Interviewer: The target is the capsular polysaccharide assembling protein CapF C-terminal domain-containing protein from Planctomycetota: MKKASEEPRVIRVHDPLQTWRDGRGWGTNPLKMTGDAEFAPGSLHVVSLKPGAVRGNHHHPDSMEWMLVCDGPAELAWMPVGETEIVRELIAADDPALFRIPPATGHAIRNLATHDITVVSFSNAREPAQVRCVPPLIAGQ

The starting antibody Fv, numbered sequentially along each chain, is: VH: QVQLQESGPELVKPGASVKISCKASGYTFTSYNMSWVKQSNGKSLEWIGIISPKDGITNYNQKFKGKATLTVDQASSTAYMQLNSLTSEDSAVYYCVRLPNRRNEPFYWGQGTTLTVSS VL: DIVLTQSPSSIYASLGERVTLTCKASQDISTYLNWFQQKPGKSPKTLIYRASNLADGVPSRFSGGGSGQDYSLTISSLEFEDIGIYYCLQDGKLPITFGGGTRLEIK

This is the structural model for those sequences.
């Protein structure tokens, strides 16, 4: 009835994200923020997005994804499989964000900046299966 | 010092094409995206698009898709904008603009290229 | 697309006067608001970037402020060389958009 950790929704983990920050920049340890001390990622990947670019527009039927947006501004769109309303979340510049994306949850991200942004994702699966969202949650340009 | 030197004024006939250049100096050309801006009647400003000099990947304002083509030449540190199928509505001053990257930095403007499309 | 509305459209002010221009965005742009000056027949000159940062070589009488949707440019003591048109632009969300300008003249 009320187990938020079992809800099939995207959660923005800490808002704002906990970082250590000084004049040299910032850092974070996203693995410590999963809420699961036993969590061991099966895979991790890093991608960049050019200005206006969209990545994602898919879901992972059997795996959890954690997405760290290192820079913004950006837009995350998501929709659980079987639902019809797209939820859109804005990520501000200079405020990195970490999202927990449950299995079977469509998601896409767009770079709204005039410079490249970087996204770091990790998953409990070694090779997450992917299913394309049709129609896409965010139209590509 | 950052400098953006555009090519000189152009007088062209309707239906023609023109290619405007923007030579960059005083910084690492591939580290910053370049943009182009149209200023009509000395007032109205419109963003045309962005090009990444590192790989030539572009993002256009929808209004200028098919009208403008952005390219770069890394070897000469020069950005180009080609305008096609010119009409009198394309008469304007065109600026190249170096955009900030992730840093807190200003926009830098070229001196402008006046394009006159006249029969 | 984010609309930037500048006001007033024209200012007539005396030398030494404090002058304030405003730029209102149709959406929150998170301080990604820039100001530039254009003198007649000249190219744009960036004055302020990221709402409040003074560009190099710009006199300290210029300052910028604001957040969210509401931004301002202030000239603390107007000088003759400040005549021109002042524009805001936002780069917080593509496409990049511009205000319609504020014309500044000396009485």
């Amino acid at each position: 009835m009320k187990k938020a950790s079992e809800e099939p929704r995207v959660i923005r983990v800490h808002d704002p994200l906990q970082t250590w920050r000084d004049g040299r920049g910032w850092g974070t340890n996203p693995l410590k923020m999963t809420g699961d001390a036993e969590f061991a990622p099966g895979s991790l990947h890093v991608v960049s997005l050019k200005p206006g670019a969209v990545r994602g527009n898919h879901h992972h039927p059997d795996s959890m994804e954690w997405m760290l947006v290192c820079d913004g501004p950006a837009e995350l769109a998501w929709m659980p499989v079987g639902e019809t309303e797209i939820v859109r979340e804005l990520i501000a510049a200079d405020d990195p964000a970490l999202f927990r994306i449950p299995p079977a949850t469509g998601h896409a991200i767009r770079n709204l900046a005039t410079h490249d942004i970087t996204v770091v994702s990790f998953s409990n699966a070694r090779e997450p299966a992917q299913v394309r969202c049709v129609p896409p949650l965010i139209a590509g340009q | 010092q950052v400098q953006l030197q555009e090519s000189g004024p152009e007088l062209v006939k309707p239906g023609a094409s023109v290619k405007i250049s923007c030579k960059a100096s005083g910084y690492t050309f591939t580290s910053y995206n370049m943009s182009w801006v149209k200023q009509s009647n000395g007032k109205s400003l419109e963003w045309i698009g962005i090009i990444s000099p590192k790989d030539g990947i572009t993002n256009y304002n929808q209004k200028f898709k098919g009208k403008a083509t952005l390219t770069v030449d890394q070897a000469s540190s020069t950005a180009y904008m080609q305008l096609n199928s010119l009409t009198s509505e394309d008469s304007a001053v065109y600026y190249c603009v170096r955009l900030p990257n992730r840093r807190n930095e200003p926009f830098y403007w070229g001196q402008g290229t006046t394009l006159t499309v006249s029969s | 697309d984010i609309v930037l509305t500048q006001s007033p459209s024209s200012i007539y002010a005396s030398l030494g006067e404090r002058v304030t221009l405003t730029c209102k965005a149709s959406q929150d742009i998170s301080t990604y608001l820039n100001w530039f000056q254009q003198k007649p027949g000249k190219s744009p000159k960036t004055l302020i970037y990221r709402a409040s940062n003074l560009a190099d070589g710009v006199p300290s009488r210029f300052s910028g402020g604001g957040s969210g949707q509401d931004y301002s440019l202030t000239i603390s003591s107007l000088e003759f060389e400040d005549i021109g048109i002042y524009y805001c632009l936002q780069d917080g969300k593509l496409p990049i958009t511009f205000g319609g300008g504020t014309r500044l003249e000396i009485k």

Designer: All structures and outcomes here are computed predictions, not experimental measurements.

Interviewer: How would you characterise the effect of heavy-chain Ser52Tyr on binding?

Designer: Very unfavourable: predicted binding suffers greatly. Ser52, in CDR-H2, hydrogen bonds to target Lys50. The variant has no reliable pose, so I can only infer that a large ring fits poorly where the small hydroxyl sits.

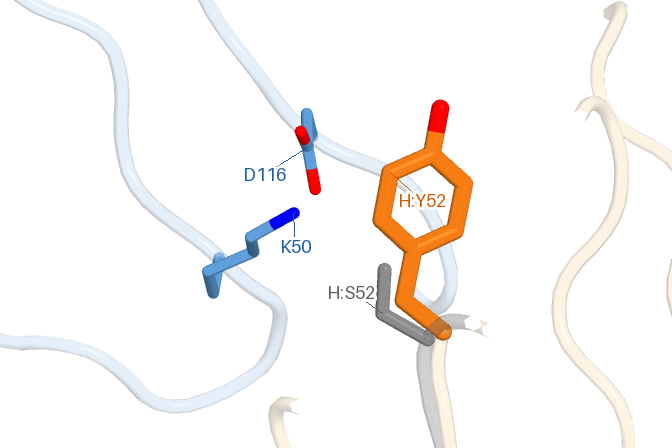
Heavy-chain Ser52Tyr is overlaid on the parent's pose, with the old side chain gray, the new one orange, and target Lys50 and Asp116 blue. The close-ups each come from a single predicted structure, whose polar contacts are dashed; a bond that most other predictions lack is treated as absent in the text.

Interviewer: Is light-chain Asp91Met an upgrade?

Designer: No, a large predicted downgrade. Asp91, in CDR-L3, only grazes target Thr114, and the methionine variant cannot be placed with confidence. So faint a contact does not explain the loss, though the aspartate may help shape its own loop.

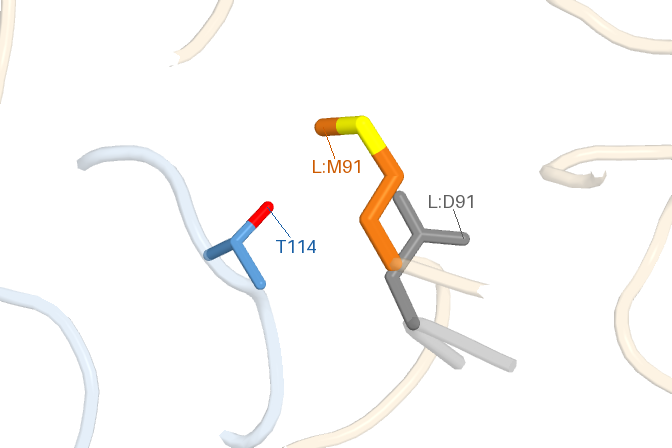
Light-chain Asp91Met is shown with target Thr114.

Interviewer: Would light-chain Leu94Trp bind less well than the parent sequence?

Designer: Yes, it is expected to bind far less well. Leu94, in CDR-L3, rests against target Pro51 and Ala113, while its backbone hydrogen bonds to that of target Leu112. No dependable pose emerges for tryptophan, whose bulk may keep the two backbones apart.

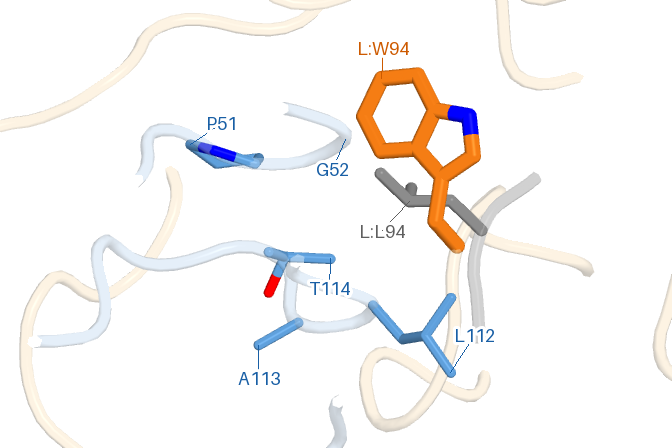
Light-chain Leu94Trp is shown with target Pro51, Leu112 and Ala113.

Interviewer: After light-chain Leu94Asp, how well does the antibody bind?

Designer: Much less well than before, by prediction. The new contacts are uncertain, but aspartate would bring a charge to the nonpolar surface that leucine covers. Stripping water from that charge without a partner is probably costly.

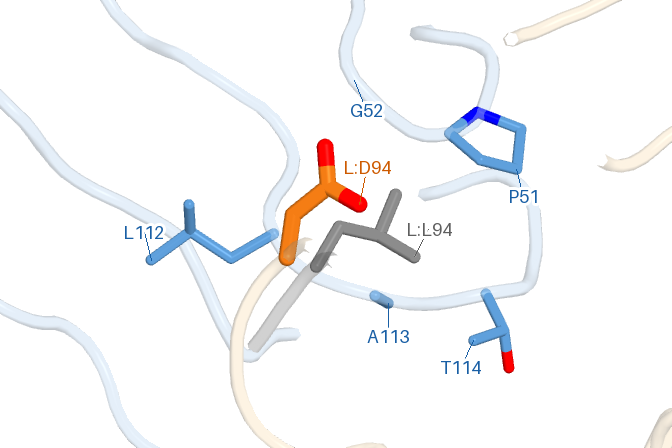
Light-chain Leu94Asp is overlaid on the parent's pose near target Pro51, Leu112 and Ala113.

Interviewer: Is light-chain Tyr32Trp/Gly92Asn likely to gain or lose affinity?

Designer: It is predicted to lose affinity. Tyr32, in CDR-L1, lies against target Ala93, and Gly92, in CDR-L3, skims target Pro73 and Leu112. Both replacements are larger, so crowding is possible, but the pose is unresolved and neither can be blamed alone.

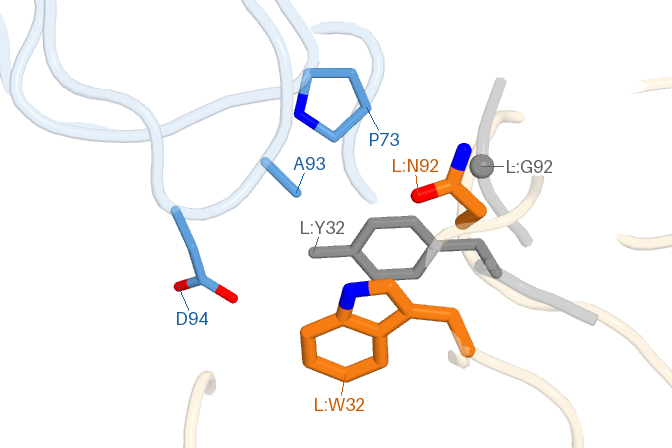
Light-chain Tyr32Trp/Gly92Asn is shown with target Pro73, Ala93 and Asp94.

Interviewer: What does heavy-chain Ser52Asp/light-chain Leu94Ile do to affinity?

Designer: It raises predicted affinity, and both substitutions enter the parent sequence. Heavy-chain Asp52 turns the hydrogen bond with target Lys50 into a salt bridge, although it sits near the like charge of target Asp116. Light-chain Ile94 keeps the backbone bond to target Leu112, and its packing shifts from target Pro51 and Ala113 to Leu112 and Thr114.

Elsewhere, heavy-chain Asn59 meets target Gln141, and light-chain Tyr32 gains packing and a hydrogen bond with target Asp94. Heavy-chain Leu99 loses its packing against target Thr114, and heavy-chain Arg102 its hydrogen bond to the target's Asp116 backbone. The charge pair plausibly helps, but the two substitutions' contributions cannot be separated.

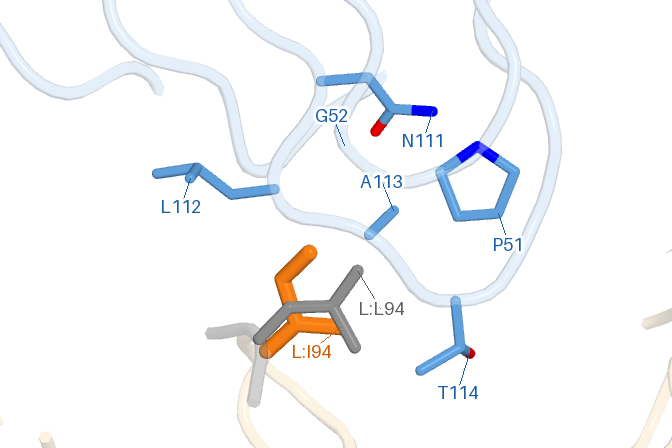
Light-chain Leu94Ile is shown with target Pro51, Leu112, Ala113 and Thr114.

Interviewer: How would you describe the effect of light-chain Lys93Met?

Designer: Favourable: modelled binding improves, so it is carried forward. Lys93, in CDR-L3, lies against target Pro73 and Leu112. Methionine keeps both and reaches target Leu90, while heavy-chain Arg102 regains its bond to target Asp116. This hydrophobic patch probably prefers a flexible side chain without a charged tip.

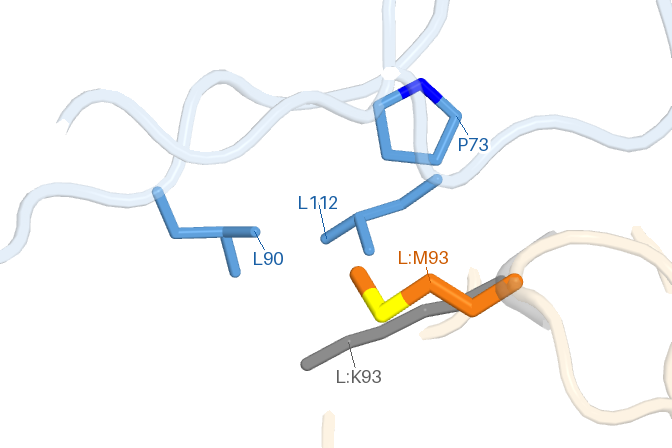
Light-chain Lys93Met is shown with target Pro73, Leu90 and Leu112.

Interviewer: Does heavy-chain Asn33Met/Asp55Gln count as an upgrade?

Designer: No, a severe computed downgrade. Asn33, in CDR-H1, hydrogen bonds to the target's Thr114 backbone, and Asp55, in CDR-H2, forms a salt bridge with target Lys50. The variant's pose is unreliable, but methionine cannot replace that hydrogen bond and glutamine lacks the charge. Either loss could matter.

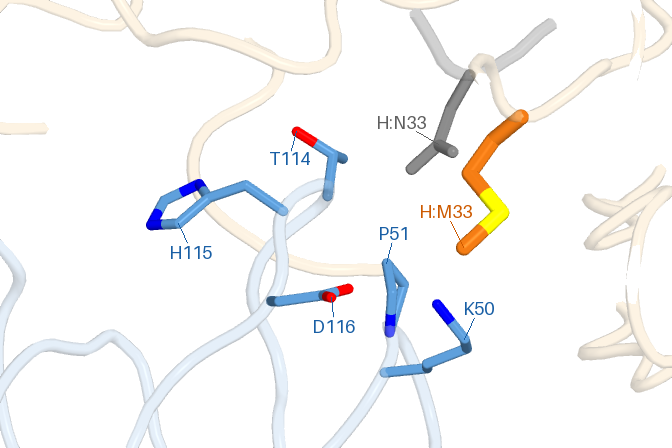
Heavy-chain Asn33Met is shown with target Lys50, Pro51 and Thr114.

Interviewer: Would light-chain Ile94Tyr bind less well than the parent sequence?

Designer: Yes, far less well in the prediction. Ile94 pairs backbones with target Leu112 and nestles against Leu112 and Thr114, whereas tyrosine yields no trustworthy placement. Together with the tryptophan result, this suggests too little room for an aromatic ring.

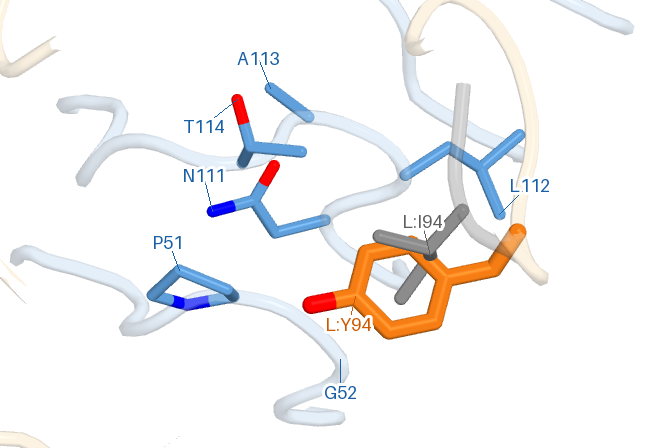
Light-chain Ile94Tyr is shown with target Pro51, Leu112 and Thr114.

Interviewer: With heavy-chain Leu99Thr/light-chain Ile96Val, how well does it bind?

Designer: The expectation is weaker binding than before. Heavy-chain position 99, in CDR-H3, only brushes target Thr114 with either residue, while the shorter light-chain Val96 gives up most of isoleucine's contact with that threonine.

Heavy-chain Arg102 also loses target Asp71, His115 and Asp116, with heavy-chain Arg103 taking over the Asp71 salt bridge, and heavy-chain Lys54 approaches the similarly charged target Lys50. Looser packing may contribute, but neither substitution is isolated.

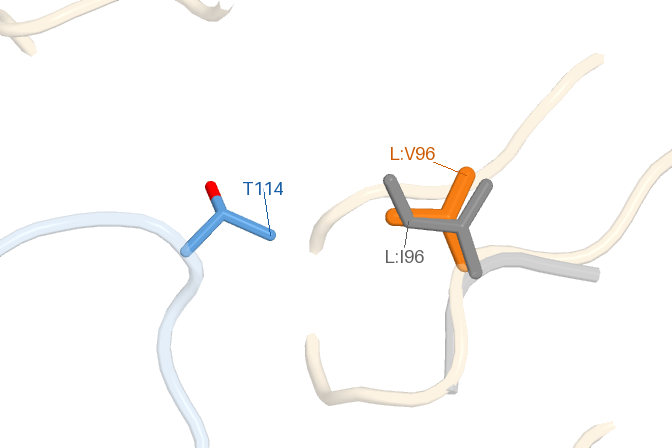
Light-chain Ile96Val is shown with target Thr114.

Interviewer: Would you expect light-chain Ser30Ile/Asp91Glu to gain or lose affinity?

Designer: I would expect it to lose affinity. Ser30, in CDR-L1, scarcely reaches target Ala93, whereas isoleucine settles against target Ala92. Glu91, like aspartate, stays at the fringe of target Thr114. Meanwhile, heavy-chain Arg102 loses its salt bridge to target Asp71 and its bond to target Asp116, which may offset the new packing.

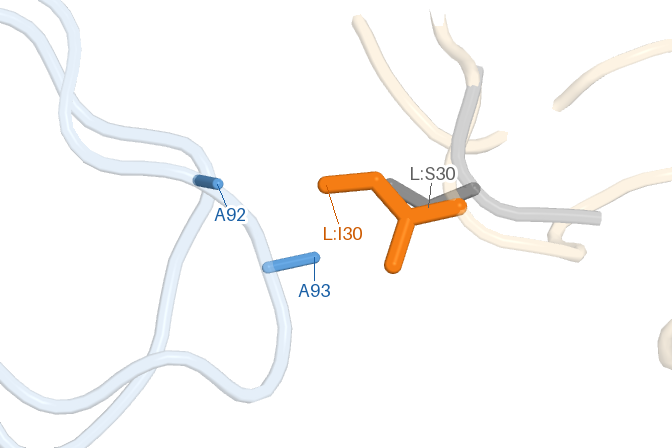
Light-chain Ser30Ile is shown with target Ala92 and Ala93.

Interviewer: What does heavy-chain Asn33Ile do to affinity?

Designer: It lowers computed affinity sharply. Isoleucine touches target Pro51 but gives up the hydrogen bond to the target's Thr114 backbone. Heavy-chain Ile50 also loses its packing against Thr114, and heavy-chain Arg102 its bond to target Asp116. I infer that nonpolar contact is a poor substitute for asparagine's well-placed amide.

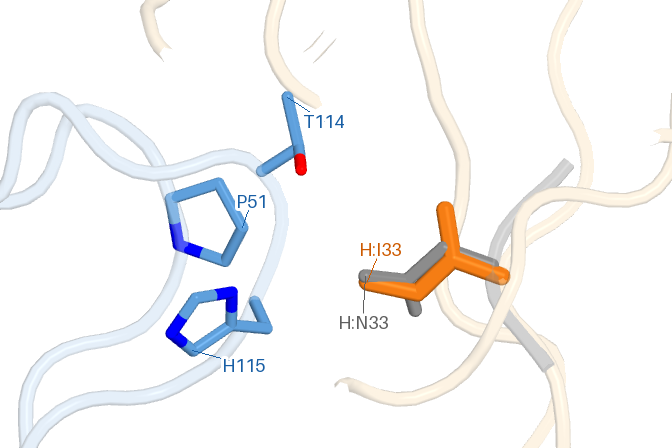
Heavy-chain Asn33Ile is shown with target Pro51, Thr114 and His115.

Interviewer: How would you characterise heavy-chain Ile57Val?

Designer: Neutral: predicted binding is essentially unaltered, and the parent sequence keeps isoleucine. Both residues lean against target Lys50 from CDR-H2, so the extra carbon seems dispensable. Heavy-chain Lys54 nears that lysine, and heavy-chain Arg102 loses its links to target Asp71 and Asp116. That cautions against blaming those links alone for losses in other variants.

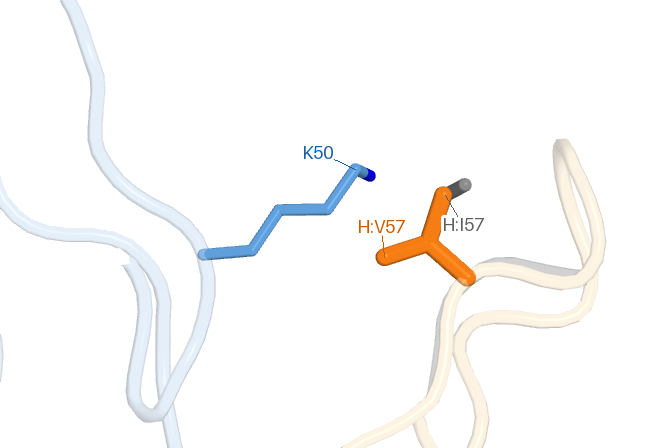
Heavy-chain Ile57Val is shown with target Lys50.

Interviewer: Is heavy-chain Leu99Phe an upgrade?

Designer: No, a predicted downgrade. Phenylalanine presses against target Thr114, which leucine hardly reaches, while heavy-chain Arg102 loses its bond to target Asp116. The ring may disturb CDR-H3, but the contacts do not clearly explain the result.

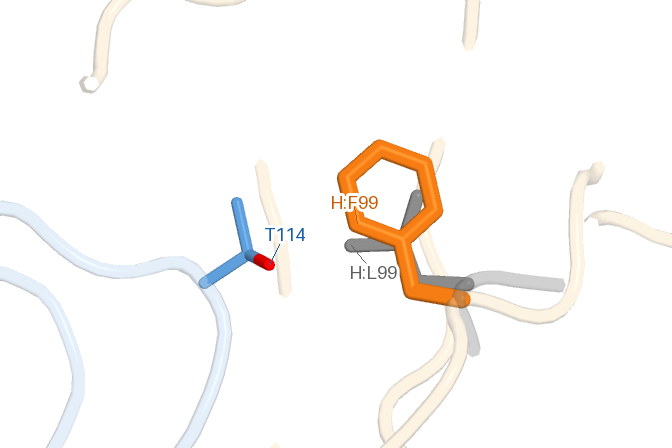
Heavy-chain Leu99Phe is shown with target Thr114.

Interviewer: Would heavy-chain Asp52Glu/Asn59Thr bind less well than the parent sequence?

Designer: Yes, far less well, as modelled. Glu52 keeps the salt bridge to target Lys50 and adds packing there, still close to target Asp116. Thr59, also in CDR-H2, retains asparagine's contacts with target Pro51 and Gln141 and adds a hydrogen bond to the Pro51 backbone. Heavy-chain Ile50 loses contact with that proline, but this hardly accounts for so large a drop.

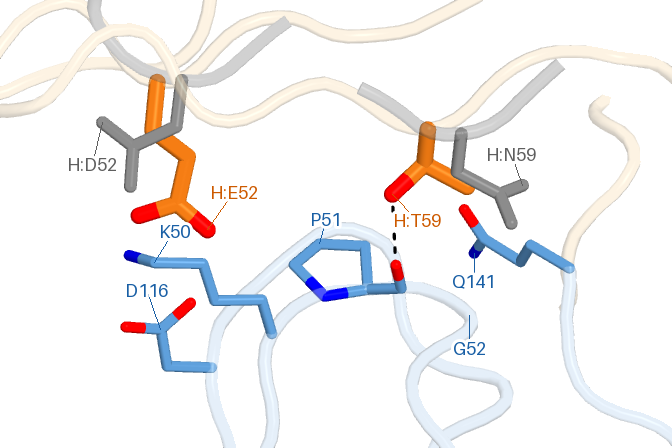
Heavy-chain Asp52Glu/Asn59Thr is shown with target Lys50, Pro51, Asp116 and Gln141.

Interviewer: After heavy-chain Asn33Tyr/Asn59Gln, how well does it bind?

Designer: Less well than before, according to the prediction. Tyr33 trades the bond to target Thr114 for packing against target Pro51 and a hydrogen bond to target Asp116. Gln59 swaps packing against target Pro51 and Gln141 for contact with target Gly52 and a hydrogen bond to Gln141.

Heavy-chain Asp52 escapes the nearby like charge, but heavy-chain Ile50 loses target Thr114. A weaker hold on Thr114 would fit the other variants at position 33, though Gln59 may share responsibility.

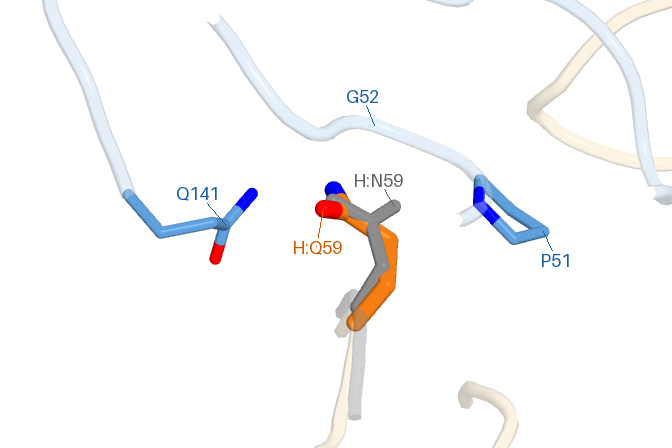
Heavy-chain Asn59Gln is shown with target Pro51, Gly52 and Gln141.

Interviewer: Is heavy-chain Asn101Asp/light-chain Gly92Leu likely to gain or lose affinity?

Designer: It is predicted to gain affinity, and both substitutions are kept. Light-chain Gly92 only skims target Pro73, Leu112 and Ala113, whereas leucine packs against Pro73, although light-chain Met93 loses target Leu90. Heavy-chain position 101, in CDR-H3, has no persistent target contact before or after. Covering the proline is a plausible benefit, but Asp101 could help indirectly.

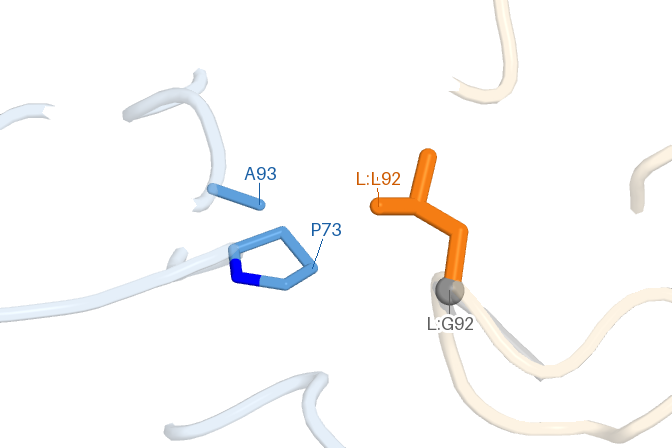
Light-chain Gly92Leu is shown with target Pro73 and Ala93.

Interviewer: Which design comes out best overall?

Designer: The one combining heavy-chain Ser52Asp/Asn101Asp with light-chain Gly92Leu/Lys93Met/Leu94Ile. It is predicted to bind far better than the start, with moderate confidence in the interface. Its sequence is: VH: QVQLQESGPELVKPGASVKISCKASGYTFTSYNMSWVKQSNGKSLEWIGIIDPKDGITNYNQKFKGKATLTVDQASSTAYMQLNSLTSEDSAVYYCVRLPDRRNEPFYWGQGTTLTVSS VL: DIVLTQSPSSIYASLGERVTLTCKASQDISTYLNWFQQKPGKSPKTLIYRASNLADGVPSRFSGGGSGQDYSLTISSLEFEDIGIYYCLQDLMIPITFGGGTRLEIK

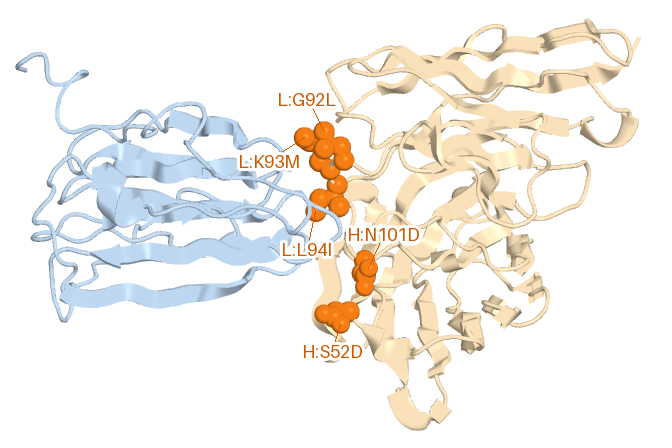
The whole final complex shows the target in pale blue and the binder in pale orange, with side chains that differ from the start as orange spheres.

Interviewer: What does this target want from a binder?

Designer: The predictions favour short acidic side chains at heavy-chain 52 and 55 around target Lys50, with isoleucine or valine at heavy-chain 57. At target Thr114, they favour a hydrogen bond from heavy-chain Asn33 and aliphatic packing from heavy-chain Ile50 and light-chain Ile96.

Over target Pro73 and Leu112, they favour a nonpolar run of light-chain Leu92, Met93 and Ile94, with the backbone bond at 94 intact. Of the retained substitutions, only Met93 has support on its own. Heavy-chain Asn59 at target Gln141, heavy-chain Arg102 at target His115 and Asp116, and light-chain Tyr32 at target Ala93 and Asp94 extend the interface.

They disfavour aromatic rings at heavy-chain 52 and 99, a ring or aspartate at light-chain 94, and replacing heavy-chain Asn33 or light-chain Asp91. Added contacts alone are a poor guide, since several variants gain them while losing predicted affinity.